The target is an AraC-like DNA-binding protein, or possibly one domain of it.

Target sequence: MPQSPTEKSGQLRRYAVPEGLSPEQRFEHWRTWYGSAVETPMRLEKSKDAAPLPFSPSAISLAGPGFSLIEMYNAPALGSWAPNPDTRDLRLAYFRKAPALTLALNGVPEPVPPGSVRFIDTSLGGSFDAPEGFHALQINIDRSSLDVSDAALASLVRLPDLAKHPIVGTFVIPALLSWKRPGIDREALGTADILRSVMATLVGSLLETPVDNEAQKPALSRAVKKYLDASYDNPDLDVAMVAERFNLSRRSLFYFFENEELHLGERIRALRTRRALELLLQADAQKITFSEIATSCGFTNVQSMRRAVKEFTGMNVREIHRSETVVRVALQQLRESLIP

Starting minibinder sequence: MEEKIKELEERIEFIEEQIEFMEEFRKQLKKVMKLEKKLEEKGLPSYTGISPESLEEILRKVDKFLENAPEYREELKEKVEEKKEELEELKEE

Modelled complex:
Amino acid sequence: MPQSPTEKSGQLRRYAVPEGLSPEQRFEHWRTWYGSAVETPMRLEKSKDAAPLPFSPSAISLAGPGFSLIEMYNAPALGSWAPNPDTRDLRLAYFRKAPALTLALNGVPEPVPPGSVRFIDTSLGGSFDAPEGFHALQINIDRSSLDVSDAALASLVRLPDLAKHPIVGTFVIPALLSWKRPGIDREALGTADILRSVMATLVGSLLETPVDNEAQKPALSRAVKKYLDASYDNPDLDVAMVAERFNLSRRSLFYFFENEELHLGERIRALRTRRALELLLQADAQKITFSEIATSCGFTNVQSMRRAVKEFTGMNVREIHRSETVVRVALQQLRESLIP
Amino acid sequence: MEEKIKELEERIEFIEEQIEFMEEFRKQLKKVMKLEKKLEEKGLPSYTGISPESLEEILRKVDKFLENAPEYREELKEKVEEKKEELEELKEE
Repeated sequence: MPQSPTEKSGQLRRYAVPEGLSPEQRFEHWRTWYGSAVETPMRLEKSKDAAPLPFSPSAISLAGPGFSLIEMYNAPALGSWAPNPDTRDLRLAYFRKAPALTLALNGVPEPVPPGSVRFIDTSLGGSFDAPEGFHALQINIDRSSLDVSDAALASLVRLPDLAKHPIVGTFVIPALLSWKRPGIDREALGTADILRSVMATLVGSLLETPVDNEAQKPALSRAVKKYLDASYDNPDLDVAMVAERFNLSRRSLFYFFENEELHLGERIRALRTRRALELLLQADAQKITFSEIATSCGFTNVQSMRRAVKEFTGMNVREIHRSETVVRVALQQLRESLIP
Repeated sequence: MEEKIKELEERIEFIEEQIEFMEEFRKQLKKVMKLEKKLEEKGLPSYTGISPESLEEILRKVDKFLENAPEYREELKEKVEEKKEELEELKEE
């Protein structure tokens, strides 16, 4: 008894709840067809904290060669699906509106912020908790069309939210949003095929590339460190300038430096401080003032230099300046921290 | 009849939107490819995690779409004109 008010046979399907049903009747009606709409047998239970909300769940699906596209508007619910080794589908899902949604794909619930884009291997089983329902769009593809090993697929749950990936933002999300116009199933298949190819490329590249990216971390780290070594005396140098110079987001830079002893901002200050300590050893002989030292090292003023010296040595500039032995110990400690 | 003409016109509108979308995607894809090649030359990690070669494969599919879709659009326009002529002939009889 699934309600399927389809206007076209065989390719585009529409699912809706009839008008005039009570909230309980709407939920039970939805329960009868949701698994068919999302192509995954689904156990649905009412959300424990659900308020009585006006809700009319619906879905639209489009099937093509080796793929299907689905848009869904879900009621507040707890959903689960069992592992099924015969399932050949791999899912890419865009959670356009998902207030307080959590997914458990490896037995561990995790939040799914609105706007998230995630890969889901439905063969492994899983569950969701959607206390306020959600709106999502997805493409399912036959994973046999992908040349991906079982070991690579096991890594899929560790991929980050893809919402900010450049290809996902410029193509995948807009393509998922564009296919559902009435009367256009044949015309949508061309764009859907390119979307399938992009999804296949993302899977193949990102599952292999995380290993390659880890191998490249030392090279990027060295390139950035070399740039900092050449530029620290520029008072305008900051993390934003480094990000712009390397054409990376700040988030990408922090990722590549997450295991470093010093994060980028600290490293800039450490380089400036190392140079300041070197000049402090020469201050009397060269007649160099503290103000001149600060300026030549890239500090905006003497107080910024004094704070950095205290930060990295635990001593004030006066203590450091009066003892060559203390300065040389502090220099050795900084040099150890600044090793490439 | 008039419903068929409207259906065809909606299909034309959709394919025109898809052509614009694919032209914009091609433009962005070329920018990303240039960046990826530069990162590779410098020995830096990939920005997208996708090789320049894999991006070129996507670009070829986009280029083929942009070659074929305008031709299909014109076929639909011809069908619209045929249906409009048939409608006018029926009205004159």

All structures and binding effects described here were computed, and none was measured.

The first mutant, E17M in the binder's first helix, was predicted to impair binding. E17 had formed a salt bridge with target R181, whereas the uncharged methionine only grazed that arginine. The bridge from binder E13 to R181 disappeared too, suggesting that this spot needed a complementary charge. The starting sequence remained the working design.

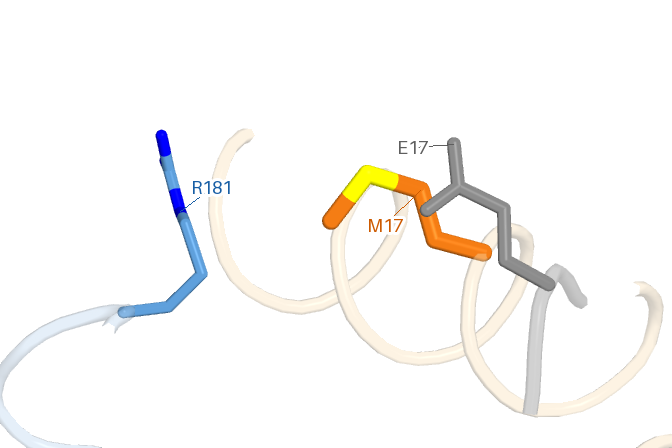
E17M beside target R181, with the old side chain in gray, the new one in orange and target residues in blue. Throughout, dashed lines are the polar contacts of just the one model drawn; some don't hold up in repeat predictions, and the text doesn't count them.

With F25V, further along the same helix, predicted affinity decreased. The phenylalanine had rested against target I167 and F171, and valine reached only F171. Binder I50 picked up contacts with target I167 and L202, but these apparently could not make up for removing a large ring from a hydrophobic patch. The replacement was dropped.

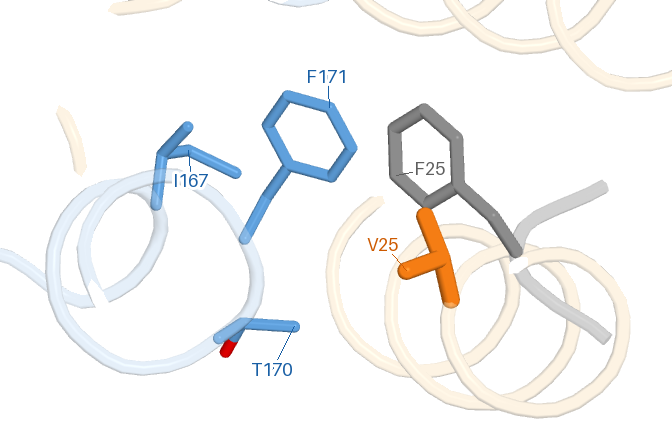
F25V with target I167, T170 and F171.

Q18N, also in the first helix, was predicted to destabilize the complex. Glutamine had hydrogen-bonded to target T191, while asparagine merely brushed T191 and S178, and the binder shifted on the target. The same amide on a side chain one carbon shorter probably could not span the gap, and Q18 was kept.

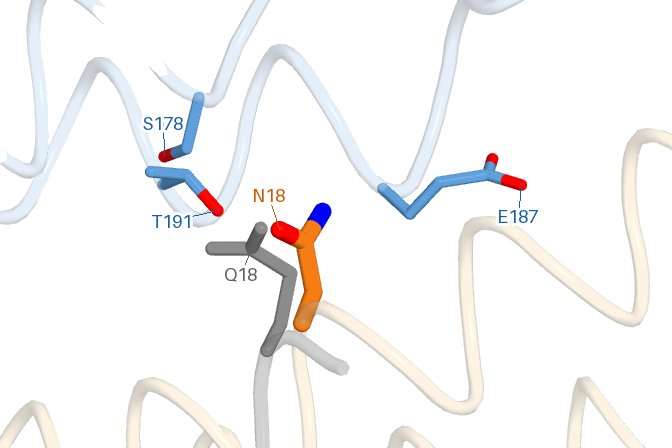
Q18N with target S178, E187 and T191.

For V32F, the predicted effect was positive. This first-helix valine had made no lasting contact with the target, but phenylalanine reached target P166 and I167. Binder T48 lost its packing against target H165 and P166, while binder I15, K38 and V62 gained contacts. The larger ring likely helped by covering nonpolar surface that valine could not reach. This mutant became the working design.

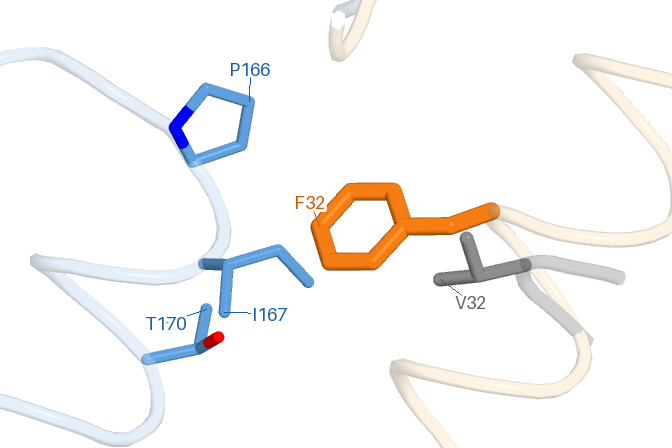
V32F with target P166, I167 and T170.

The next mutant paired F14N in the first helix with Y47F in the loop between the helices, and was predicted to impair binding. F14 had nestled among target W179, R181, I184, E187 and A188; the small, polar asparagine retained only R181 and I184. At position 47, removing the hydroxyl preserved the contact with target P166 but not with Y255. Either loss could have been responsible, and neither replacement was retained.

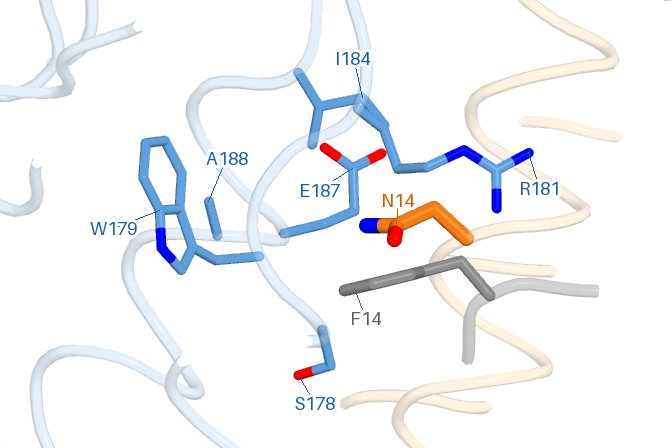
F14N with target S178, W179, R181, I184, E187 and A188.

Predicted affinity decreased sharply for F25L with K38S, both in the first helix. Leucine still lay against target F171, as phenylalanine had, while serine gave up the lysine's contact with target N247. Loop residue L44 also came away from target L220. These modest changes did not explain the size of the drop, although a preference for a ring at position 25 would fit the F25V result. The working design was unchanged.

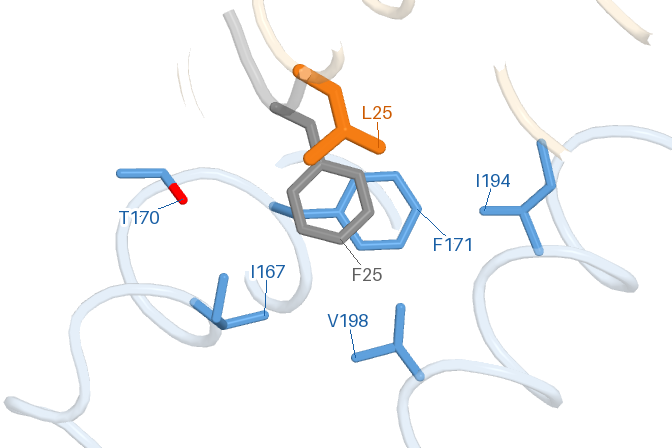
F25L with target I167, T170, F171, I194 and V198.

Combining L39F in the first helix with F65L in the second had a negative predicted effect. F39 kept the leucine's contact with target L248 and added L220, and L65 sat on target G190 and I194 just as F65 had. The contacts thus offered no clear cause, though leucine may have covered the flat surface at the glycine less well than a ring. The pair was discarded.

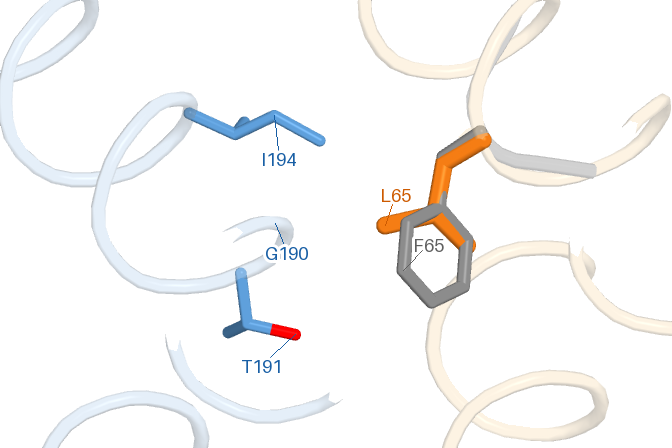
F65L with target G190, T191 and I194.

A mutant carrying L35E in the first helix and S46G in the loop was predicted to destabilize the complex. L35 had only skimmed target L248 and S252, and glutamate formed a hydrogen bond to S252. Glycine lost the serine's faint contacts with target N213 and F256. The cost of desolvating a charge, or of loosening the loop, may have outweighed the new bond. Neither replacement was carried forward.

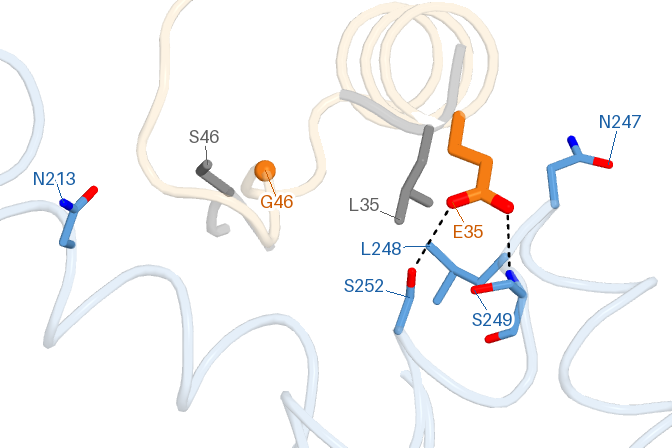
L35E and S46G with target N213, N247, L248, S249 and S252.

L39R together with Y47Q was predicted to impair binding severely. L39 had leaned on target L248, and Y47 on target P166 and Y255, but neither new residue held a steady contact. Nearby binder residues K38, L44 and P45 lost contacts as well. Exchanging a leucine and an aromatic ring for flexible polar side chains seemed to release this end of the binder, so the working design stood.

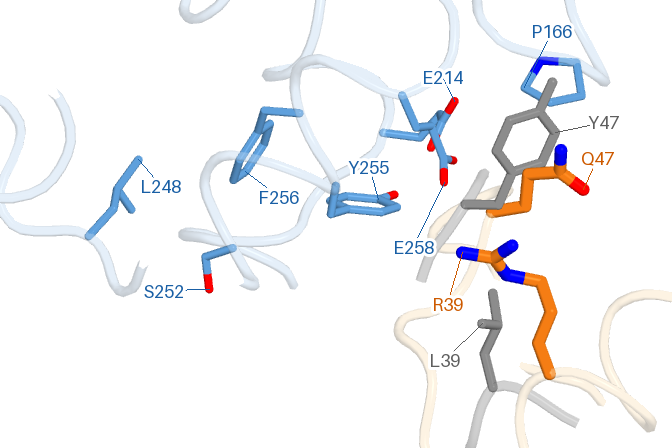
Y47Q and L39R with target P166, E214, L248, S252, Y255, F256 and E258.

The loop replacement P45A left predicted affinity essentially unchanged. Proline had touched target Q216, K217, L220 and F256, and alanine held none of them. The contacts from binder K38 to target N247 and from binder L44 to target L220 also vanished. This outlying set of contacts therefore seemed to contribute little. With no gain, P45 stayed.

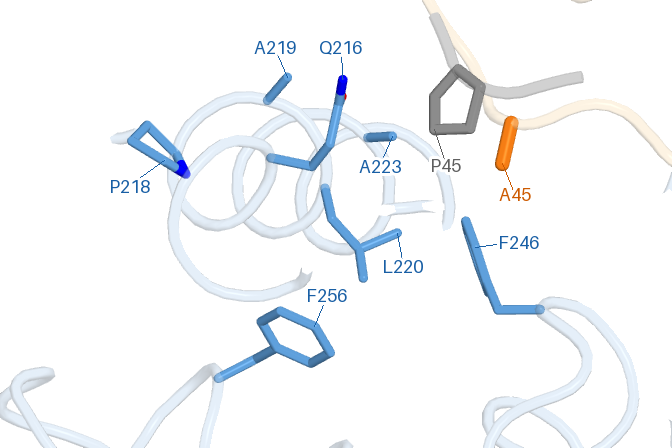
P45A with target Q216, P218, A219, L220, A223, F246 and F256.

For F25Y with T48S, the predicted effect was strongly negative. Tyrosine stayed against target F171 and added a hydrogen bond to its backbone, but serine lost the bond that the main chain of loop residue T48 had made to target H165. The binder moved, breaking the salt bridge from its R11 to target E187 and separating its F21 from F171. Accommodating the hydroxyl, losing the loop's anchor, or both may have caused the shift. Both replacements were dropped.

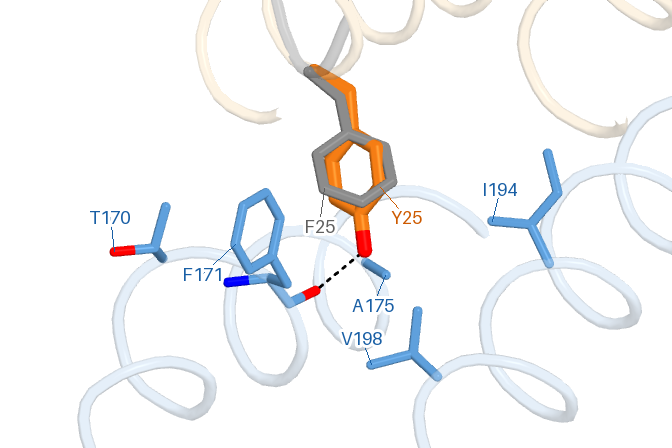
F25Y, with the old binder laid onto the new pose, beside target T170, F171, A175, I194 and V198.

E10N in the first helix, combined with F65Y in the second, was predicted to improve binding. E10 had scarcely reached target I184, whereas asparagine lay against target R181 and hydrogen-bonded to the backbone of P182. Tyrosine preserved the phenylalanine's packing on target G190 and I194. Binder R11 lost a hydrogen bond to the backbone of target G183, and the outlying K38 and L44 contacts disappeared. The asparagine's new bond was a plausible source of the gain, but neither replacement was tested alone. Both entered the working design.

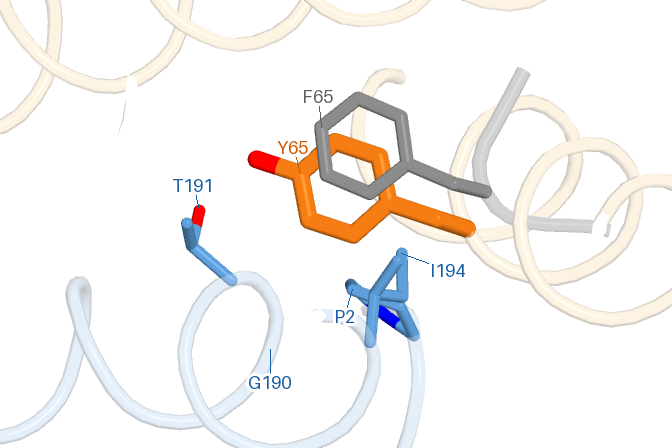
F65Y with target P2, G190, T191 and I194.

Adding L29Y in the first helix along with Y65R was predicted to destabilize the complex greatly. L29 had hardly met target I167, while tyrosine packed against I167 and F171. R65 kept the contacts with target G190 and I194 and added a hydrogen bond to the backbone of E187. The binder shifted, however, so the added contacts belonged to a different fit, perhaps forced by crowding at position 29 or by losing the ring at 65. The mutant was set aside.

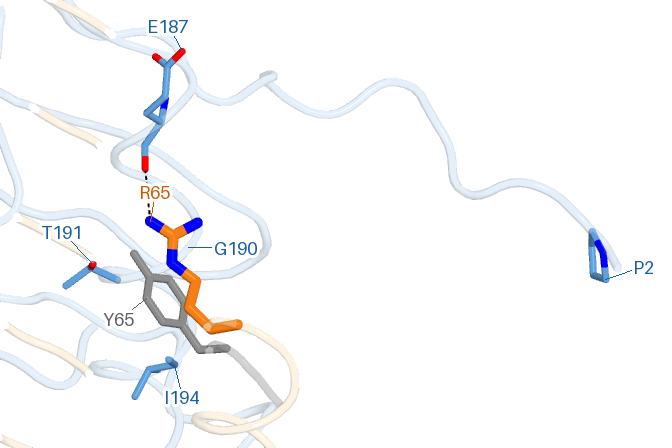
Y65R with target P2, E187, G190, T191 and I194.

Q28I, in the first helix, made no appreciable difference to predicted binding. Isoleucine settled against target T170, which glutamine had only brushed, but binder F32 lost its own contact with that threonine. One contact appeared simply to substitute for the other, and Q28 was retained.

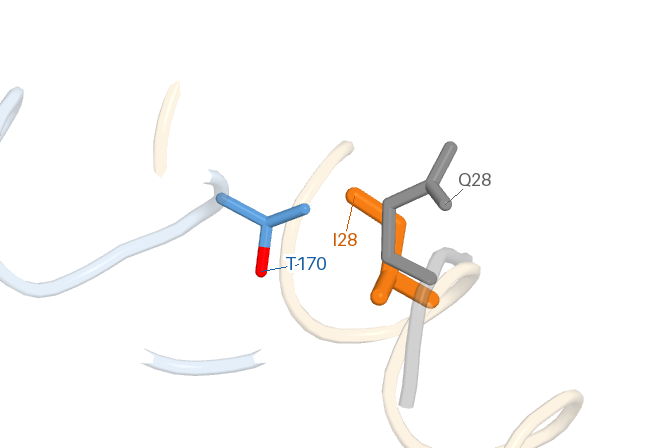
Q28I with target T170.

The best design overall carried E10N, V32F and F65Y. It was predicted to bind far better than the starting design, and its interface was modelled with confidence.

Final sequence: MEEKIKELENRIEFIEEQIEFMEEFRKQLKKFMKLEKKLEEKGLPSYTGISPESLEEILRKVDKYLENAPEYREELKEKVEEKKEELEELKEE

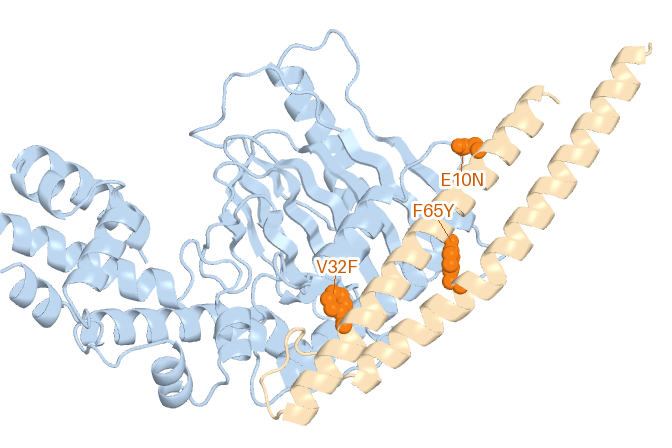
The whole final complex, with the target in pale blue, the binder in pale orange and side chains that differ from the start as orange spheres.

Overall, the predictions favored large hydrophobic side chains along the target surface formed by P166, I167, F171, I194 and V198. Phenylalanine at binder positions 25 and 32 had the most direct support, with F21, M22, I58 and V62 completing the modelled packing. The better designs also kept aromatic rings at 14, against target W179 and I184, at 47, against P166 and Y255, and at 65, over G190 and I194, although these positions were only changed in pairs.

Among polar residues, the predictions favored glutamate at binder position 17 for target R181, and a glutamine at 18 long enough to reach T191. The best design also used salt bridges from R11 to target E187 and from E13 to R181, and hydrogen bonds from N10 to the backbone of target P182 and from the T48 backbone to H165. Positions 28 and 45 tolerated the replacements tried. The changes to avoid, by these predictions, were shrinking the interface rings, making hydrophobic anchors polar, and adding contacts at the price of displacing the binder.